# Editing an antibody Fv against Predicted ORF

The target was Predicted ORF, with the sequence: MARYMREDLRNDLKGINEVAKERGKVTYLEAQGRNGYTGLDEYSSITNRCIRTIKCGTPKECLHAALEWAI

The starting Fv, numbered sequentially along its heavy and light chains, was: VH: QVQLVQSGAEVKKPGSSVKVSCKASGGTLSNYFVSWVRQAPGQGLEWMGGIAPIEGIANYAQKFQGRVTITADESTSTAYMELSSLRSEDTAVYYCARKPDYFYVSDDDDYDYSDIWGQGTTVTVSS VL: QSALTQPASVSASPGQSITISCTGTSSNIGYKYPVSWYQQHPGKAPKLLIFDDNKRPSGVSHRFSGSKSGNTASLTISGLQAEDEADYYCSSLDDDNVNVFGTGTKVTVL

The predicted pose of the binder on its target:
């Protein structure tokens, strides 16, 4: 049983963001630590400012939210 | 099985400081967030602060800012909480708890996710 | 920083269901921060019952369930048993990267 850590999520977000960009999104996702949780935040590609939090939870739950976001 | 083993009970005078230790026995504090939570007699749980040992960054509840210092030593798998300028209202049981900053990957959505709490350390502040 | 609001006490007979509310604000529960629930028996350390609003750690009875809507989270205990008599606390992140606990609820089994 392998652990899925926030750094693994950050690596997976690179590919997710590339797919989202090809599909016309002008935003991207980043992951941040929050007192033992992982925050998945959406940023404007134009301003590079945080727009909103998509999900806060475990890295796996954030991955699922990121995949849904990229559809 | 991993256990968090805390240092023993303390009796302190007002104005002094106390430093409580929390050692992960049979495991590590790496990839965990370690919280310190206290409970005064007959009262609820109160979060004091916590640290992610890998990042070395501690966060504190505003009430304790300036009086509490939380540190960790990865090489000994031990976290510490020091509370200064003790008052009688600081009499409480002090707990450490570690929270996983990871998730196990499996073919189904089984959740082997739980935090682990130390046994508690009683600190009594009296003149 | 403010504690999350819980009822002080709840009681019911064995076999009944109870629900404990946990009300916060848009800066914690309402900001999509995950809610955890803890059980504490007298003289013992707290035990995690629910994380991420509605998920159970391995080994926690399916009689415990969690839900969340808006600024309010709920813990439901179905099929109430004598060993469920304990204190229950909710917890969430709050704005400034701070954790907060609820005020606590004493559950009495009649």
């Amino acid at each position: 049983m392998a652990r899925y850590m926030r750094e693994d999520l950050r690596n997976d977000l690179k590919g997710i963001n590339e797919v989202a960009k090809e599909r016309g999104k002008v935003t991207y996702l980043e992951a941040q630590g929050r007192n033992g949780y992982t925050g998945l935040d959406e940023y404007s590609s134009i301003t590079n400012r945080c727009i909103r939090t998509i999900k806060c939870g475990t890295p796996k739950e954030c991955l699922h939210a990121a995949l849904e976001w990229a559809i | 099985q991993v256990q968090l083993v805390q240092s023993g009970a303390e009796v302190k005078k007002p104005g002094s400081s106390v430093k409580v230790s929390c050692k992960a026995s049979g495991g590590t504090l790496s990839n965990y967030f370690v919280s310190w939570v206290r409970q005064a007699p007959g009262q609820g749980l109160e979060w004091m602060g916590g640290i992610a040992p890998i990042e070395g960054i501690a966060n504190y509840a505003q009430k304790f800012q300036g009086r509490v210092t939380i540190t960790a030593d990865e090489s000994t798998s031990t976290a510490y909480m020091e509370l200064s300028s003790l008052r009688s209202e600081d009499t409480a049981v002090y707990y450490c708890a570690r929270k996983p900053d990871y998730f196990y990957v499996s073919d189904d959505d089984d959740y082997d996710y739980s935090d682990i709490w130390g046994q508690g350390t009683t600190v009594t502040v009296s003149s | 920083q403010s504690a999350l609001t819980q009822p002080a006490s709840v009681s019911a007979s064995p076999g009944q269901s109870i629900t404990i509310s946990c009300t916060g604000t848009s800066s914690n529960i309402g900001y999509k921060y995950p809610v955890s629930w803890y059980q504490q028996h007298p003289g013992k350390a707290p035990k995690l019952l629910i994380f991420d609003d509605n998920k159970r750690p391995s080994g926690v009875s399916h009689r415990f369930s969690g839900s969340k809507s808006g600024n309010t989270a709920s813990l439901t205990i179905s099929g109430l048993q004598a060993e469920d008599e304990a204190d229950y606390y909710c917890s969430s992140l709050d704005d400034d990267n701070v954790n907060v606990f609820g005020t606590g609820t004493k559950v009495t089994v009649l």

All structures and binding effects described here come from computation rather than experiment.

## Heavy CDR3 and the light-chain loops

The first variant made two heavy CDR3 edits, K to T at position 99 and Y to P at position 113. Heavy K99 had rested against target G36 and Y37, while heavy Y113 had no lasting contact. Predicted binding was improved, and the variant became the template, the best design so far and the base for further edits. Neither new residue held onto the target, but the pose shifted: heavy Y102 reached target G36 and light Y31 hydrogen-bonded through its backbone to target K55, while light N99 lost its bond to target N35. Removing a long, charged side chain may have let the Fv settle differently, although the proline could equally have reshaped the loop.

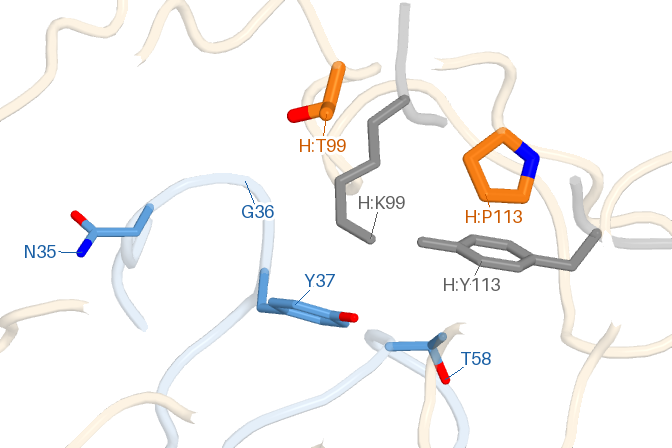
Heavy K to T at 99 and Y to P at 113 near target N35, G36, Y37 and T58, with old side chains gray, new ones orange and target residues blue. Dashes in these pictures mark polar contacts in a single prediction; the text goes by what most predictions agree on, which may be fewer bonds.

Heavy D to Q at position 101 was paired with light K to W at position 32. Heavy D101 had formed a salt bridge with target R6. Light K32, in CDR1, had lain along target T53 and I54, its backbone hydrogen-bonded to that of target C56. This variant ranked far worse, and the model could not place it reliably. A rigid indole may have disturbed the backbone pairing, but the charge removed at heavy 101 was also a possible cause.

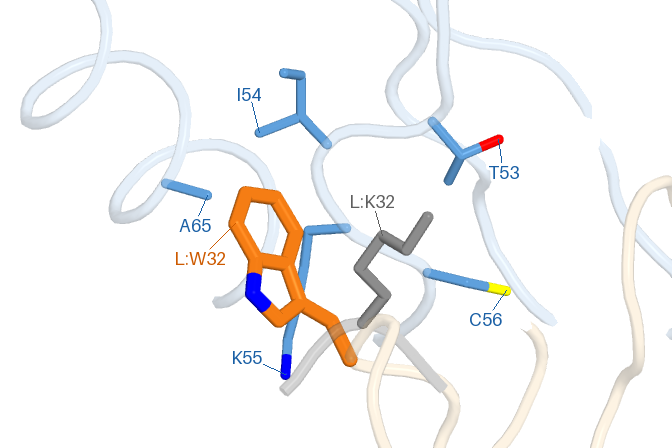
Light K to W at 32, laid onto the template's pose, beside target T53 to C56 and A65.

Another variant combined heavy D to N at position 101 with light K to R at position 55, in CDR2. The old residues had formed salt bridges with target R6 and E61, respectively. Predicted binding was essentially unchanged, and the template stayed. Heavy N101 lay against target G36, light R55 had no stable partner, and heavy F103 gained contact with target G33 and T38. Both bridges therefore seemed dispensable or replaceable, which cast more suspicion on the earlier tryptophan at light 32.

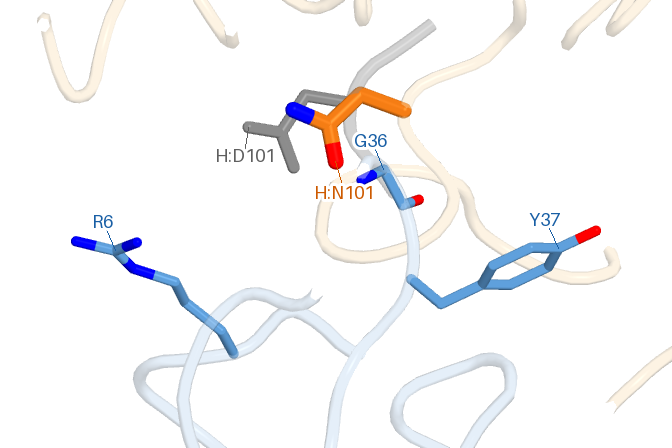
Heavy D to N at 101, with target R6, G36 and Y37.

In light CDR3, D to A at position 94 replaced a residue whose backbone had hydrogen-bonded to target R34. By the model, the variant was more likely to bind, and it became the template. The alanine only grazed R34, but light L93 now leaned against that arginine and light N99 regained its bond to target N35. The benefit was probably indirect, with a small, neutral residue letting its neighbours fit more closely.

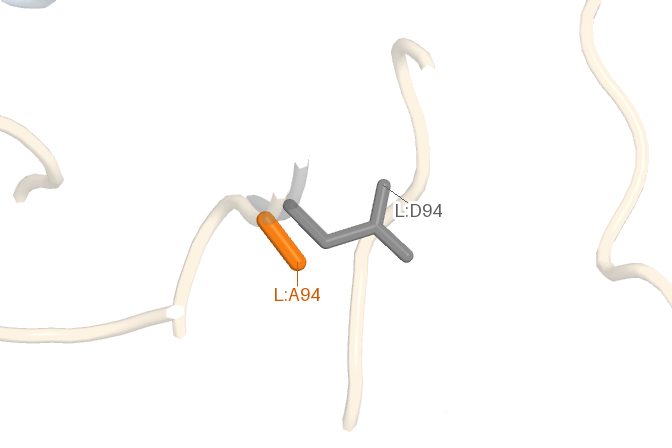
Light D to A at 94, with no target residue near enough to be drawn.

## Along the target's strands

Light Y31 lay against target K55 and hydrogen-bonded to it through the backbone. The edit Y to W at position 31 ranked worse and was dropped. Tryptophan kept both interactions, so the contacts did not explain the decline.

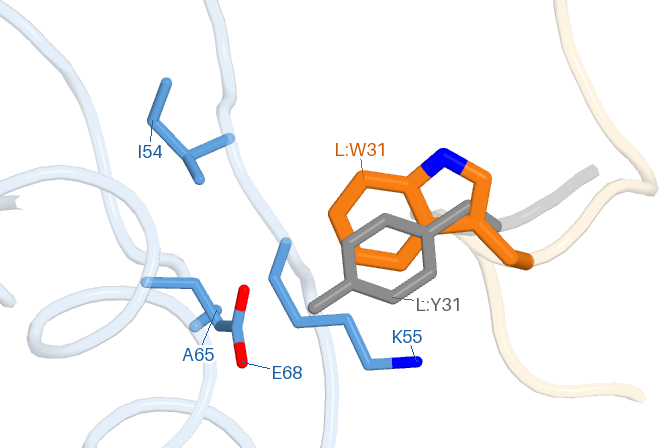
Light Y to W at 31, among target I54, K55, A65 and E68.

Heavy Y to L at position 102 came together with light P to E at position 34. Heavy Y102 had covered target G36 and Y37, and light P34 had sat against target Y37 and C56. Predicted binding was sharply reduced, and no dependable complex emerged. Losing a flat ring over the glycine could have mattered, as could putting a charge against a largely nonpolar patch. The variant did not separate the two.

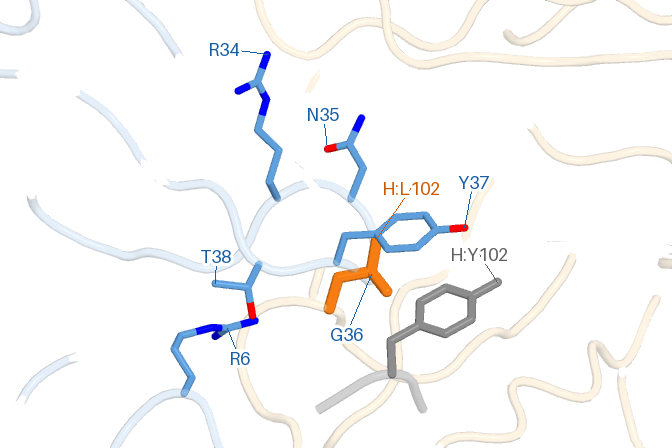
Heavy Y to L at 102, laid onto the template's pose, near target R6 and R34 to T38.

The edit L to W at light position 93 concerned a side chain nestled among target R34, N35, Y37 and C56. The model judged this variant much less likely to bind and found no convincing placement for it. A site bordered so closely by target residues probably had room for leucine but not for an indole.

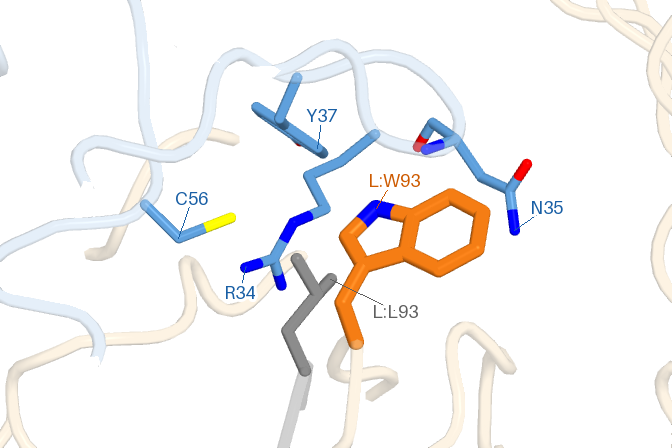
Light L to W at 93, with target R34, N35, Y37 and C56.

## Around target R6 and N35

Heavy F to E at position 103 was combined with light N to K at position 97. Heavy F103 had rested on target R6. Light N97 had touched and hydrogen-bonded to target R34, and its backbone had bonded to target N35. The variant ranked better, and both edits entered the template. Heavy E103 formed a salt bridge with R6, hydrogen-bonded to its backbone and also touched target M5. Light K97 kept the backbone bond to N35 but put a positive charge beside R34. The glutamate, complementing the arginine in charge, was the more plausible source of the gain, although neither edit was tested alone.

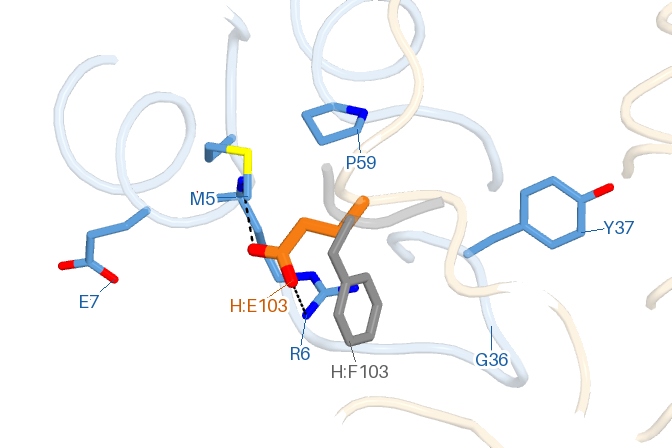
Heavy F to E at 103, near target M5, R6, E7, G36, Y37 and P59.

The next variant carried heavy F to R at position 33 and heavy D to W at position 107. Heavy F33, in CDR1, had pressed against target N35, whereas heavy D107 had only brushed target K60. Predicted binding fell steeply, and the binding mode became uncertain. Arginine may have been a poor substitute for the ring beside N35, though the bulky tryptophan could also have contributed.

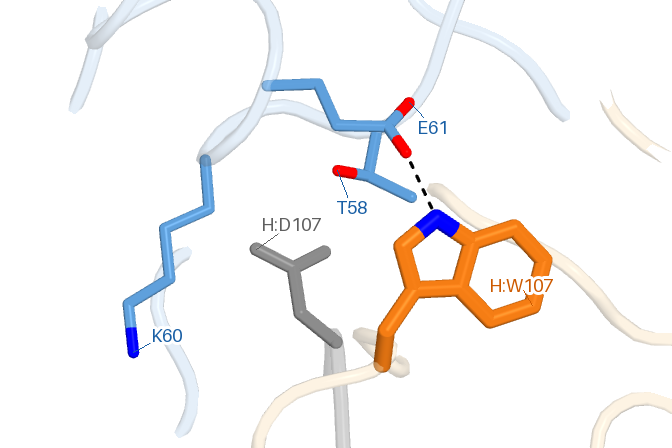
Heavy D to W at 107, with target T58, K60 and E61.

Heavy F to M at position 33 then altered the contact with target N35 on its own. This variant ranked far worse. Methionine still touched N35, but the hydrogen bond from heavy N59, in CDR2, to that asparagine disappeared. A flexible chain perhaps supported the target's loop less well than a flat, rigid ring.

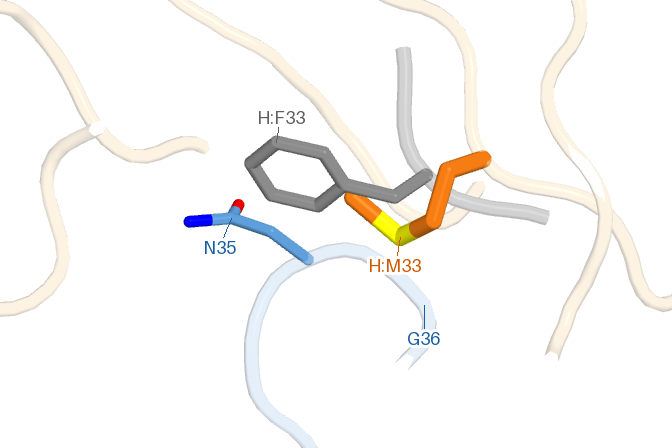
Heavy F to M at 33, beside target N35 and G36.

Light N99 both touched and hydrogen-bonded to target N35. With N to D at position 99, the design was much less likely to bind, by the model. The aspartate kept a hydrogen bond but lost the close fit. Heavy CDR3 also rearranged: D101 bridged to target R6, while E103 lost its contact with target M5 and its bond to the R6 backbone. Aspartate resembles asparagine in shape but is charged and lacks a side-chain hydrogen-bond donor, so this site probably needed the neutral amide.

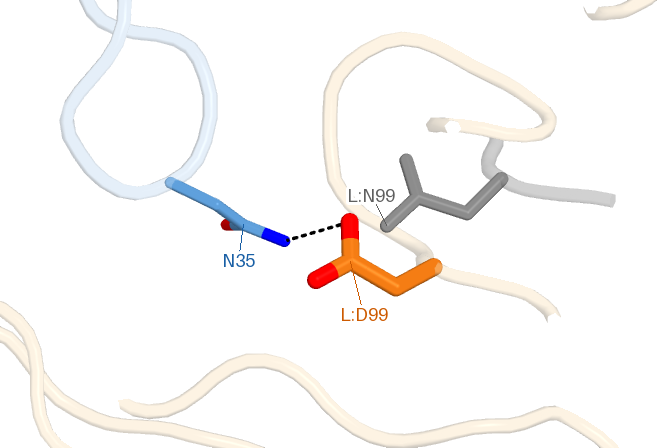
Light N to D at 99, next to target N35.

Heavy F to I at position 33 was tried with light Y to W at position 31. The phenylalanine had contacted target N35, and the tyrosine target K55 and A65. Predicted binding was greatly reduced. Light W31 kept the old contacts and heavy I33 touched target N35 and G36, but heavy N59 lost its bond to N35 and light D52 let go of target Y37. The tryptophan alone had cost less on an earlier template, suggesting that the branched isoleucine added to the damage.

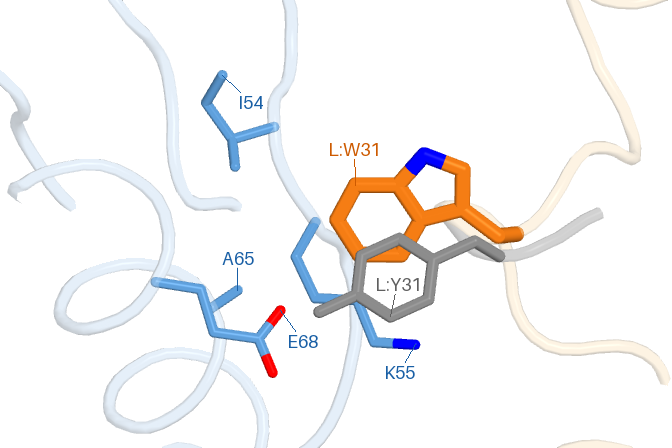
Light Y to W at 31 in this paired variant, with target I54, K55, A65 and E68.

## Across the heavy- and light-chain loops

One variant joined heavy N to H at position 59 with light P to M at position 34. These edits replaced a hydrogen-bond partner of target N35 and the proline against target Y37 and C56. It ranked far worse and yielded no trustworthy pose. Both substitutions tried for this proline had accompanied large declines, consistent with a need for its compact ring, but each had come with a second edit.

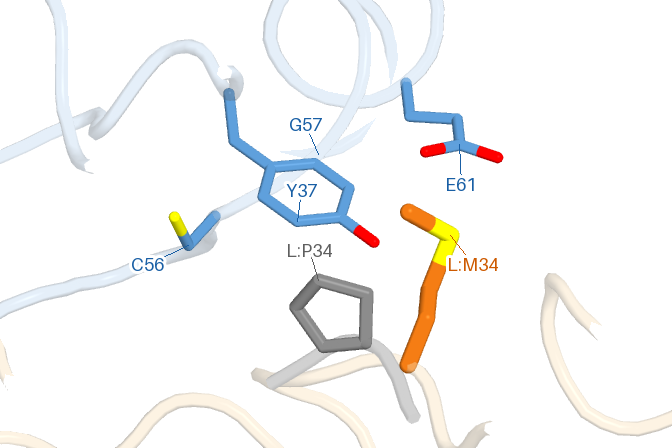
Light P to M at 34, near target Y37, C56, G57 and E61.

Two light-chain edits followed, K to Y at position 32 and K to Y at position 97. Light K32 had hydrogen-bonded to the backbones of target T53 and C56 and lain along I54, while light K97 had contacted target R34 and N35. The model found the variant far less likely to bind and could not settle on an arrangement. As with tryptophan, an aromatic at light 32 may have fitted the strand poorly, but the edit at light 97 could not be excluded.

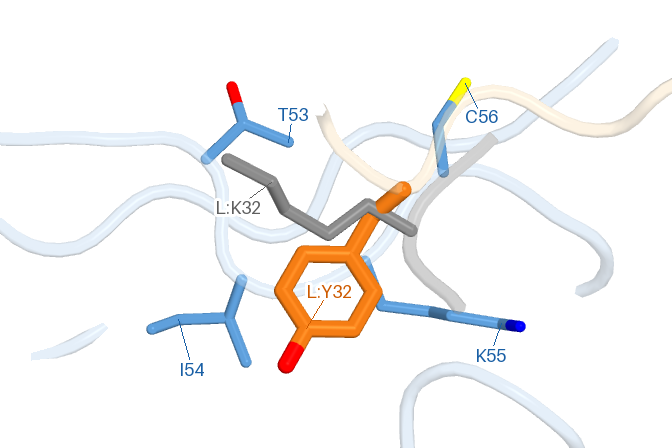
Light K to Y at 32, alongside target T53, I54, K55 and C56.

Heavy D to N at position 101 returned, now with heavy Y to S at position 104. In this template heavy D101 only skimmed target G36, while heavy Y104 touched target M5 and bonded through its backbone to target R3. The variant ranked about level with the template and was not adopted. Heavy N101 remained marginal, and heavy S104 kept the backbone bond without the M5 contact, suggesting that the ring mattered little. Light A94 gained a backbone bond to target R34, and heavy N59 lost its bond to target N35. Loss of that bond was thus unlikely to explain the declines at heavy 33 by itself.

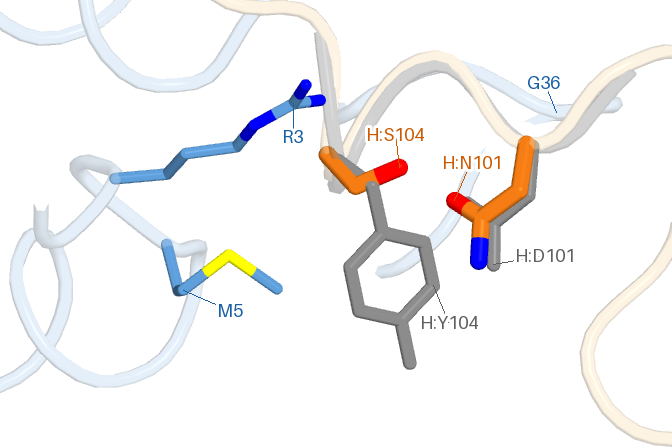
Heavy Y to S at 104 and D to N at 101, with target R3, M5 and G36.

Heavy P to D at position 100 changed a residue in only glancing contact with target G36. Predicted binding was reduced, and the edit was discarded. The aspartate was just as peripheral, but its neighbours changed partners: heavy D101 bridged to target R6, heavy Y102 lost its contact with G36, and heavy Y104 released target R3 and M5. The proline had probably served to hold the loop in shape.

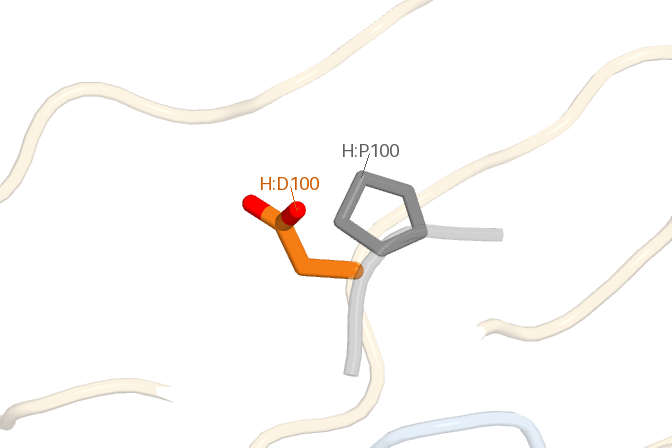
Heavy P to D at 100, with no target residue within drawing range.

Heavy F to Y at position 33 was made alongside heavy E to Q at position 55. Heavy F33 had lain against target N35, and heavy E55 had scarcely reached target G33. The result ranked far worse. The tyrosine still met N35 and the glutamine made no lasting contact, but heavy N59 lost its bond to N35 and light Y31 moved from target K55 to T53. Even an added hydroxyl may have been too much at heavy 33, although that edit was not isolated.

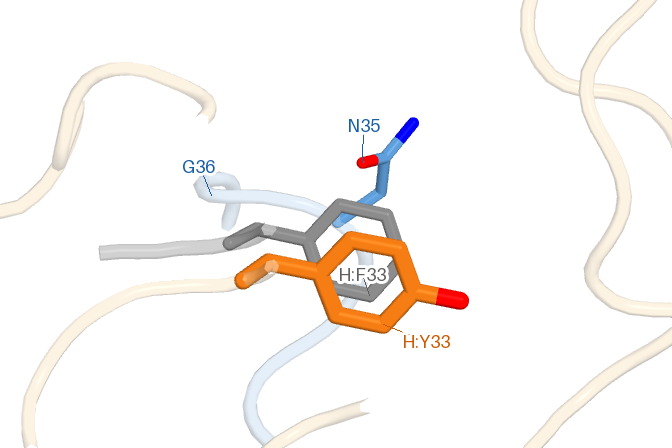
Heavy F to Y at 33, with target N35 and G36.

## The assembled interface

The best design overall carried heavy K to T at 99, F to E at 103 and Y to P at 113, with light D to A at 94 and N to K at 97. It ranked far better than the starting Fv, and its interface was predicted with confidence.

Its sequence was: VH: QVQLVQSGAEVKKPGSSVKVSCKASGGTLSNYFVSWVRQAPGQGLEWMGGIAPIEGIANYAQKFQGRVTITADESTSTAYMELSSLRSEDTAVYYCARTPDYEYVSDDDDYDPSDIWGQGTTVTVSS VL: QSALTQPASVSASPGQSITISCTGTSSNIGYKYPVSWYQQHPGKAPKLLIFDDNKRPSGVSHRFSGSKSGNTASLTISGLQAEDEADYYCSSLADDKVNVFGTGTKVTVL

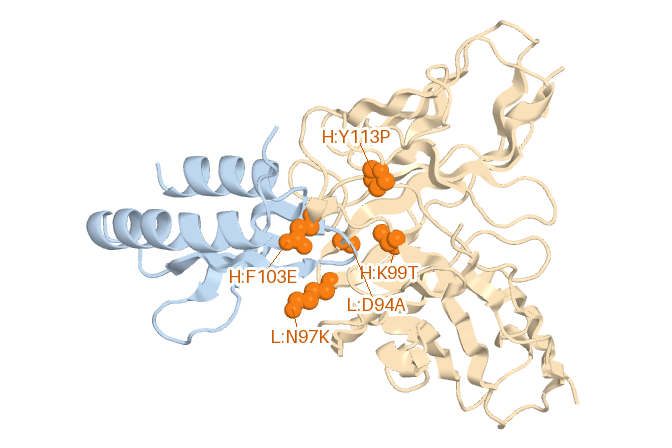
The whole final complex, with the target pale blue, the binder pale orange and side chains that differ from the start as orange spheres.

## What the target asks of a binder

The predictions favored a close fit around target R34 to Y37. Single edits supported phenylalanine at heavy 33 and a neutral amide at light 99, both against target N35, along with leucine at light 93 and a small, neutral residue at light 94. Heavy N59 added a hydrogen bond to N35, and heavy Y102 covered target G36 and Y37, apparently helped by proline at heavy 100.

Along target T53 to C56, the model preferred tyrosine at light 31. On the weaker evidence of paired edits, it also favored a slender lysine at light 32, proline at light 34 and an acidic residue at heavy 103 facing target R6. The charge at heavy 101 and the ring at heavy 104 appeared optional.

The predictions argued against bulkier aromatics at light 31, 32 and 93, against aspartate at light 99 or heavy 100, and against replacing heavy F33. Fit and loop shape seemed to matter more than simply keeping a residue in touch with the target.